Researcher: The target is the putative fimbrial chaperone YadV from Citrobacter freundii.

Target sequence: MFYRPSGLTDIASDAPKKLQWQLRNKNGQAVVHVINPTGYFVSFNSISAIVGGKKYNIKNSMIAPKSEFELSVAGLNGSPGKATIDYIAISDFGGPINGKVEI

Starting minibinder: SASVEVQRARYDGVSALGVQVEDARGNVYFVKVESRGDRVRAVVQVNGRAIPVAISQSQARRLAEALLRRSEELGRPLTIEDALEVVREFLRSQ

Predicted starting complex, target first:
Amino acid sequence: MFYRPSGLTDIASDAPKKLQWQLRNKNGQAVVHVINPTGYFVSFNSISAIVGGKKYNIKNSMIAPKSEFELSVAGLNGSPGKATIDYIAISDFGGPINGKVEI
Amino acid sequence: SASVEVQRARYDGVSALGVQVEDARGNVYFVKVESRGDRVRAVVQVNGRAIPVAISQSQARRLAEALLRRSEELGRPLTIEDALEVVREFLRSQ
Repeated sequence: MFYRPSGLTDIASDAPKKLQWQLRNKNGQAVVHVINPTGYFVSFNSISAIVGGKKYNIKNSMIAPKSEFELSVAGLNGSPGKATIDYIAISDFGGPINGKVEI
Repeated sequence: SASVEVQRARYDGVSALGVQVEDARGNVYFVKVESRGDRVRAVVQVNGRAIPVAISQSQARRLAEALLRRSEELGRPLTIEDALEVVREFLRSQ
């Protein structure tokens, strides 16, 4: 049996929107750094980066609670000035959560 | 190609384990287990849905691999009903 403090379940559906995204360069490769400050795993059904009008798919992943992760963007090199992250996350209650973040 | 990824976290007395499997077609499935003291919460996520399951952290990877094998055997993405059958067979074999 799971124990949950009152109110915790309504925070779970908001977890994808609380992720912090940064675009970085690592050894000539563009990477997306993601910080999950929440107490929930965030699972992605899809993630892509849009840079200069071009879409780059990112391998599906999950991000553990209170953790950070780097996502390689295959085919994207250098240090792009900005990107849009477009994602579909899976909530703990089921159903997709769409997100779009300019970074 | 198929893959298995595992992530762990500990915070505020919670031990969390997530297993992601991806079949050769790119379909992904997740098994997530959280433990706090003697309390365990586990779910399987398939097709955008979360299915509560009664497993321990030590079973998470094996269940995820069972989902992967079934997805590859069927040659299509698992439905919720497929995942429920995998879970039932897995639990019966434990």

Modeller: All structures and binding effects discussed here are computed, not measured.

Researcher: What does Val28→Pro do in the binder's fourth strand?

Modeller: Predicted affinity is about level. Valine rests against target Asn60, and proline keeps that contact, although binder Arg41 loses touch with target Phe2. Either compact side chain seems adequate here. The starting design remains the parent sequence, on which changes are made.

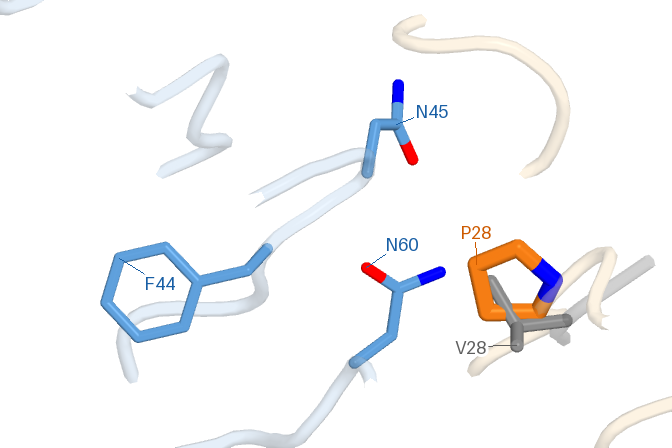
Val28→Pro, with the old side chain gray, the new one orange, and target Phe44, Asn45 and Asn60 blue. Each close-up shows one of several predicted models, with close polar atoms joined by dashes; the text follows the consensus of the predictions, so the two can differ.

Researcher: And Arg39→Ser, in the fifth strand?

Modeller: It ranks about the same, so the parent sequence stays. Arginine only grazes target Phe2, and serine makes no lasting contact, so there is probably little to lose. Elsewhere, binder Gln7 meets target Phe41, while binder Arg41 leaves Phe2.

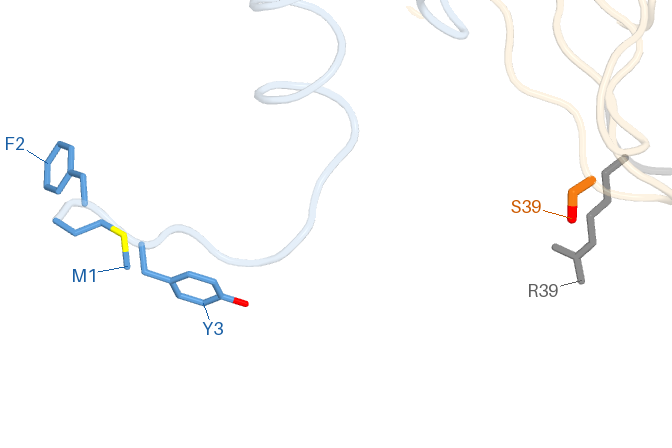
Arg39→Ser beside target Met1, Phe2 and Tyr3.

Researcher: What about Ser3→Glu + Glu5→Leu, in the first strand?

Modeller: That variant ranks far worse. In the parent sequence, Ser3 brushes target Lys59 and Glu5 forms a salt bridge with it. Leucine cannot pair with a charge, which may matter, but the variant has no reliable placement and neither change is tested alone.

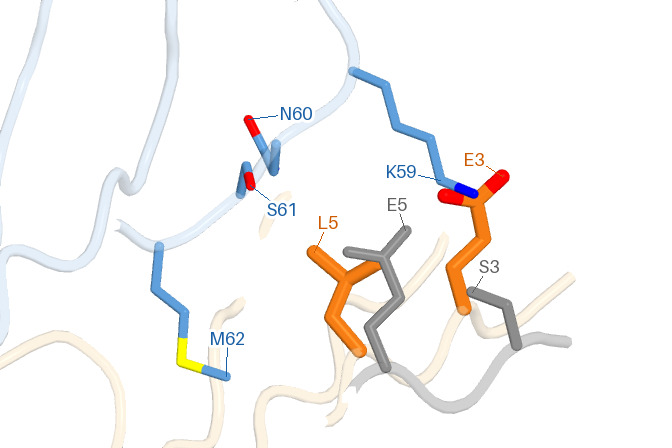
Ser3→Glu + Glu5→Leu laid onto the parent sequence's pose, near target Lys59, Asn60, Ser61 and Met62.

Researcher: How does Ser3→Lys + Lys32→Glu fare?

Modeller: It underperforms in silico, and its position on the target is uncertain. Lys32, in the fourth strand, lies against target Phe41, hydrogen-bonds to Ser43 and forms a salt bridge with Asp92. Glutamate could repel that aspartate, while lysine at binder position 3 could repel target Lys59. Either might contribute.

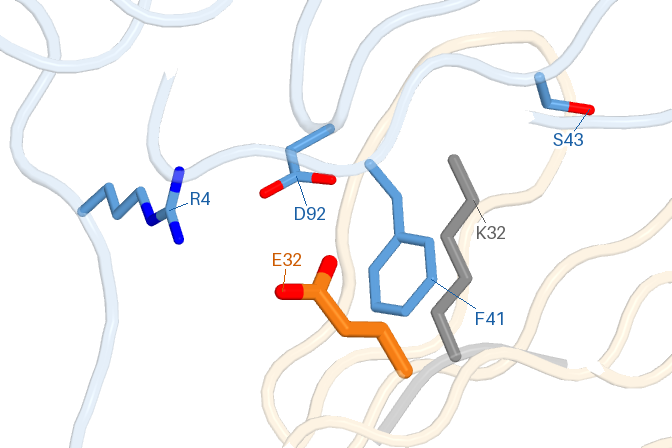
Lys32→Glu among target Arg4, Phe41, Ser43 and Asp92.

Researcher: What happens with Phe30→Leu + Arg41→Ile?

Modeller: Predicted affinity falls. Phe30, in the fourth strand, covers target Ser43, Met62 and Ile90, while Arg41, in the fifth, touches target Phe2 and pairs with Asp92. The new contacts cannot be trusted, but losing an aromatic face, a positive charge or both is a plausible cause.

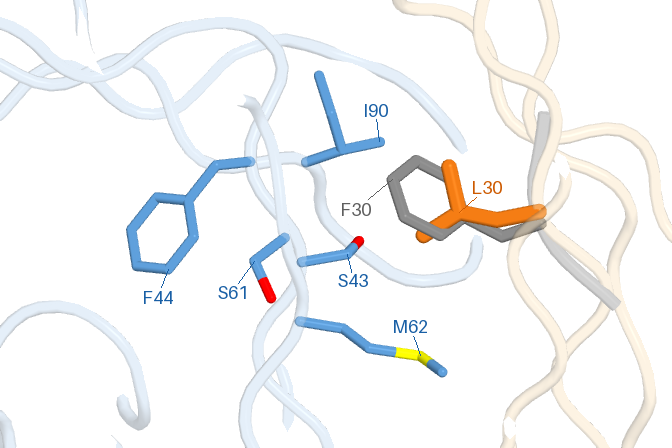
Phe30→Leu with target Ser43, Phe44, Ser61, Met62 and Ile90.

Researcher: And Gln7→Val + Arg8→Leu, in the second strand?

Modeller: This is a much poorer predicted binder, with no dependable pose. Gln7 leans on target Met62 and hydrogen-bonds to the backbone of Met62 and Ala64, whereas Arg8 hardly reaches Ala64. Valine's side chain cannot make those bonds, though the effect of the leucine cannot be separated out.

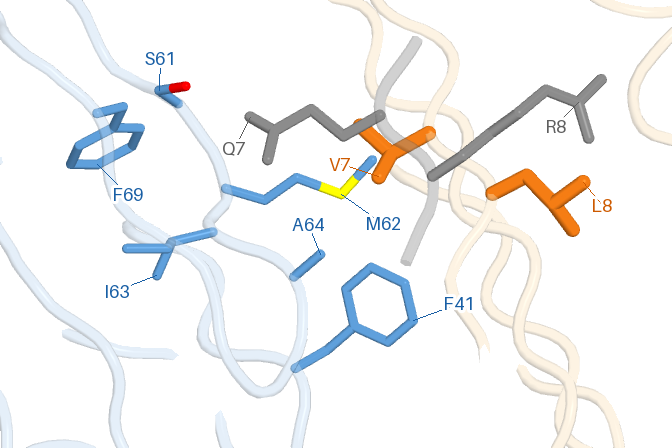
Gln7→Val + Arg8→Leu near target Phe41, Met62 and Ala64.

Researcher: Where does Gln20→Tyr + Arg39→Val rank?

Modeller: Far worse than the parent sequence. Gln20, in the third strand, sits against target Ser61 and Met62 and hydrogen-bonds to the backbone of Asn60 and Met62. Tyrosine may be too bulky there. Arg39 makes little contact and tolerates serine, but valine could behave differently, and the variant's placement is unresolved.

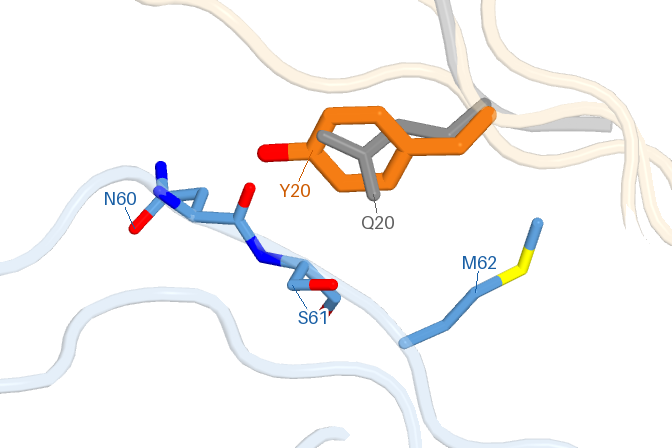
Gln20→Tyr laid onto the parent sequence's pose, beside target Asn60, Ser61 and Met62.

Researcher: What does Phe30→Val + Arg41→Met give?

Modeller: A design less likely to bind, by the model, and without a clear docking position. Valine offers target Met62 and Ile90 much less surface than phenylalanine, and methionine keeps much of arginine's length but has no charge for target Asp92. Again, either loss could be responsible.

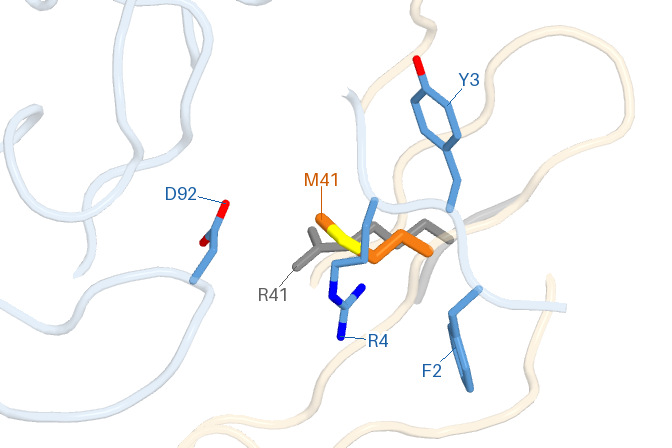
Arg41→Met with target Phe2, Tyr3, Arg4 and Asp92.

Researcher: How about Tyr11→Lys + Leu17→Lys?

Modeller: Predicted affinity falls steeply. Tyr11, in the second strand, lies across target Gly39, Pro65 and Lys66 and hydrogen-bonds to the Gly39 backbone. Leu17, in the third, just skims target Phe41. No convincing complex emerges, but swapping these side chains for positive charges may cost packing and repel Lys66. The parent sequence is still the starting design.

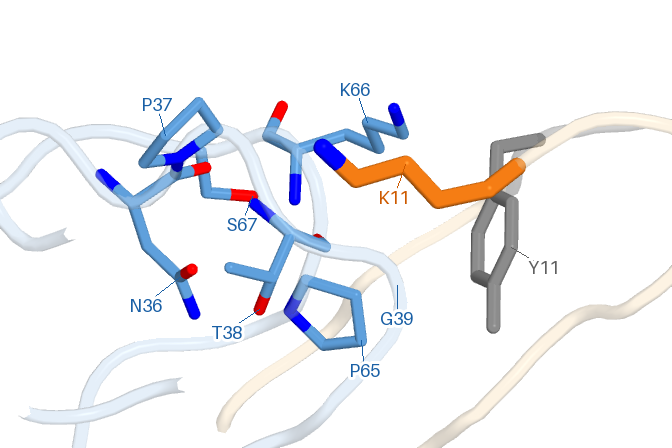
Tyr11→Lys laid onto the parent sequence's pose, near target Gly39, Pro65 and Lys66.

Researcher: And Gln20→Pro + Glu22→His, both in the third strand?

Modeller: The pair outperforms the parent sequence in silico and takes its place. Pro20 gives up glutamine's hydrogen bonds but still touches target Met62. Where Glu22 scarcely reaches target Lys59, His22 settles against Lys59 and Asn60 and bonds to the Asn60 backbone.

Binder Lys32 gains contact with target Met62, and binder Glu34 with target Met1 and Phe2. Meanwhile, binder Gln7 loses its bonds to the target backbone, and Phe30 parts from target Ile90. Histidine may take over some of glutamine's bonding while proline fits a tight space, but neither earns the credit alone.

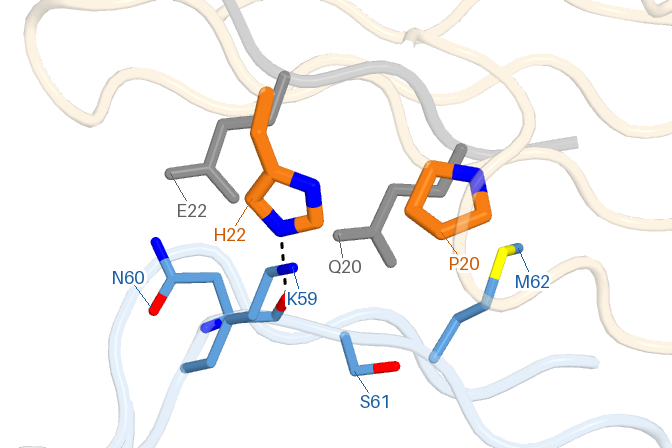
Gln20→Pro + Glu22→His along target Lys59, Asn60, Ser61 and Met62.

Researcher: What does Phe30→Tyr do on that background?

Modeller: Predicted affinity rises, and the change is carried forward. Phenylalanine touches target Ser43 and Met62. Tyrosine also reaches Phe44, Ser61 and Ile90, and hydrogen-bonds to the backbone of Phe44 and Ser61. The site apparently suits a ring tipped with a hydroxyl, which can satisfy polar backbone groups without sacrificing packing. The binder also shifts, with its Gln45 bonding to target Ser43 and the Ile90 backbone, and its Gln7 moving from target Met62 to Phe41.

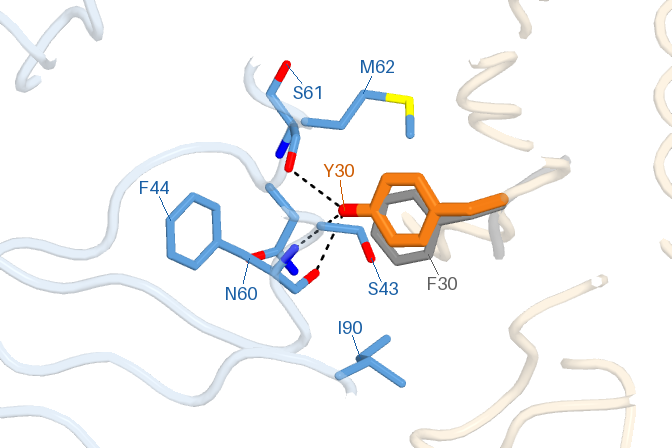
Phe30→Tyr among target Ser43, Phe44, Ser61, Met62 and Ile90.

Researcher: What about Pro20→Met?

Modeller: It underperforms by a wide margin in silico. Proline fits against target Met62, whereas the methionine variant cannot be placed with confidence. Length alone is an incomplete explanation, since glutamine fits in the starting design. The shifted interface may leave less room, or may rely on proline's backbone constraint.

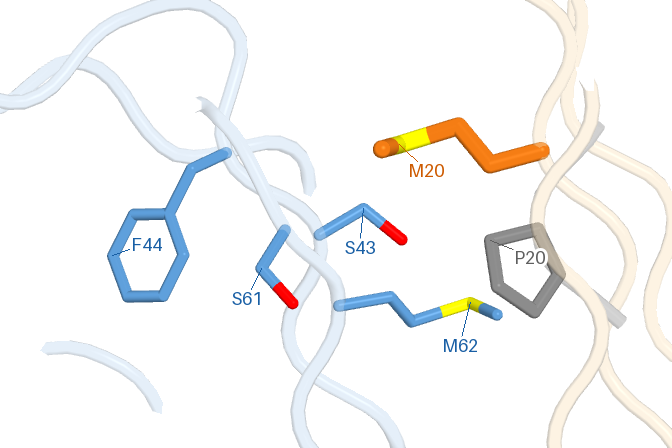
Pro20→Met near target Ser43, Phe44, Ser61 and Met62.

Researcher: And Leu17→Ala?

Modeller: It is a poorer predicted binder, so leucine stays. Both residues only brush target Phe41, so direct contact does not explain this. Binder Tyr30 loses its packing with target Phe44 and Ile90, and binder Gln7 moves from target Phe41 to Ser61 and Met62. Leucine may support the interface indirectly.

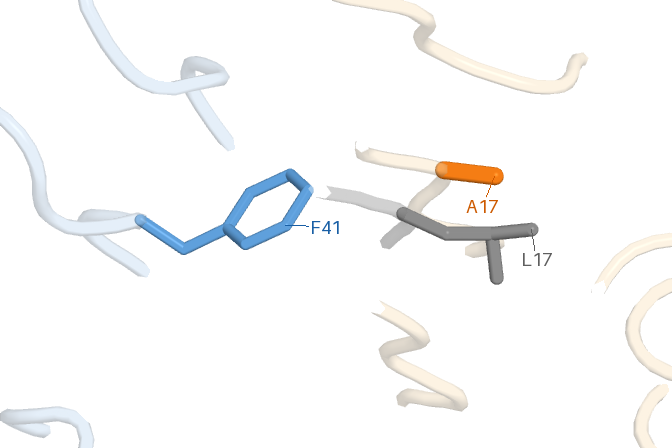
Leu17→Ala beside target Phe41.

Researcher: How does Ala54→Ser, in a binder loop, compare?

Modeller: The ranking is essentially unchanged, and the parent sequence stays. Neither residue holds a contact with the target, so the added hydroxyl presumably has no partner there.

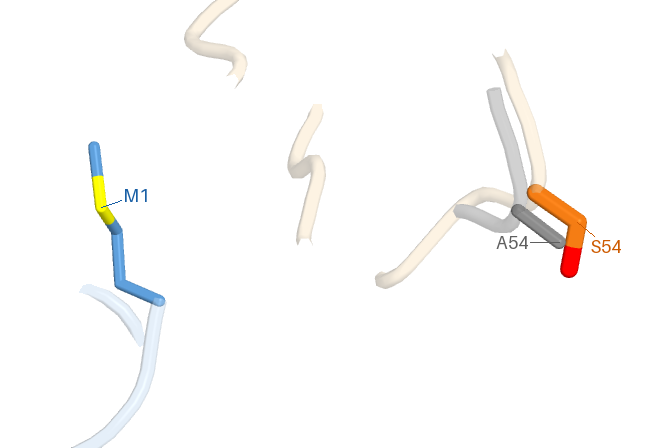
Ala54→Ser with target Met1.

Researcher: What comes of Glu34→Asp, in the fourth strand?

Modeller: It is about as likely to bind, by the model, and is not adopted. Glutamate lightly touches target Gly39 and Tyr40, while the shorter aspartate keeps the charge but has no stable contact. Binder Ala50 also leaves target Asp92. These contacts appear to count for little.

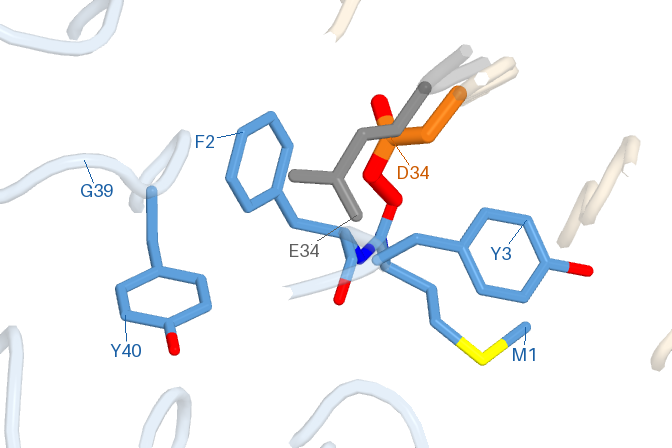
Glu34→Asp near target Phe2, Tyr3, Gly39 and Tyr40.

Researcher: And Ala16→Trp, in the third strand?

Modeller: Predicted affinity falls sharply. Alanine sits against target Phe41, and tryptophan extends to Gly39 and Pro65 as well. However, binder Tyr11 loses its packing on those same two residues and its bond to the Gly39 backbone. The large ring seems to displace a neighbour better suited to that patch, so alanine stays.

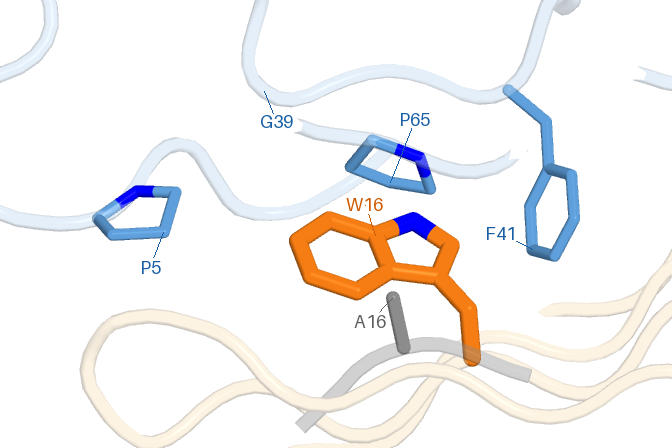
Ala16→Trp among target Pro5, Gly39, Phe41 and Pro65.

Researcher: What about Gly48→Ile, in a binder loop?

Modeller: This is a better predicted binder and becomes the parent sequence. Glycine makes a backbone-to-backbone hydrogen bond with target Gly95. Isoleucine preserves it and adds packing against target Asn45 and Pro96, although binder Ala50 loses contact with target Asp92. The branched side chain probably helps by covering surface that glycine leaves open.

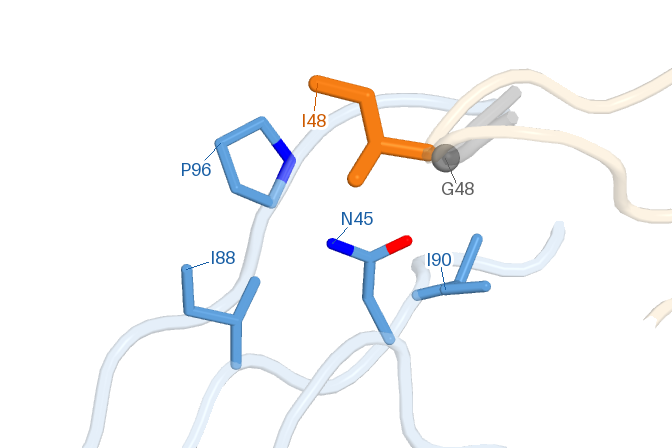
Gly48→Ile with target Asn45, Ile88, Ile90 and Pro96.

Researcher: Which design is best overall?

Modeller: The one carrying Gln20→Pro + Glu22→His + Phe30→Tyr + Gly48→Ile. It ranks far better than the start, and its interface is predicted with confidence.

Final sequence: SASVEVQRARYDGVSALGVPVHDARGNVYYVKVESRGDRVRAVVQVNIRAIPVAISQSQARRLAEALLRRSEELGRPLTIEDALEVVREFLRSQ

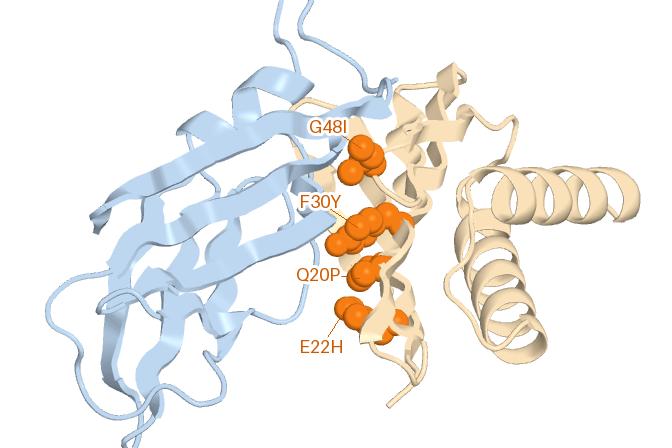
The final complex, with the target pale blue, the binder pale orange and side chains that differ from the start as orange spheres.

Researcher: What does this target want from a binder?

Modeller: The predictions favor a sheet that combines close packing with hydrogen bonds to the target's backbone. At binder position 30, they prefer tyrosine, which covers target Met62 and Ile90 while bonding to Phe44 and Ser61. At 48, they prefer isoleucine against target Asn45 and Pro96, with the backbone bond to Gly95 intact. Compact Pro20 and hydrogen-bonding His22 are favored as a pair along the target loop from Lys59 to Met62.

The modelled interface also keeps binder Tyr11 on target Gly39 and Pro65, small Ala16 beside it, and Leu17 as likely support. Binder Lys32 supplies a positive charge for target Asp92, and Gln45 an amide that bonds to target Ser43 and the backbone of Ile90 and Ser91.

The predictions argue against tryptophan at binder position 16, alanine at 17 and methionine at 20. Less certainly, because those changes come in pairs, they discourage aliphatic residues at 5, 7 and 30, tyrosine at 20, lysine at 11 or 17, and losing the positive charge at 32 or 41. Positions 28, 34, 39 and 54 tolerate a substitution each, without predicted gain.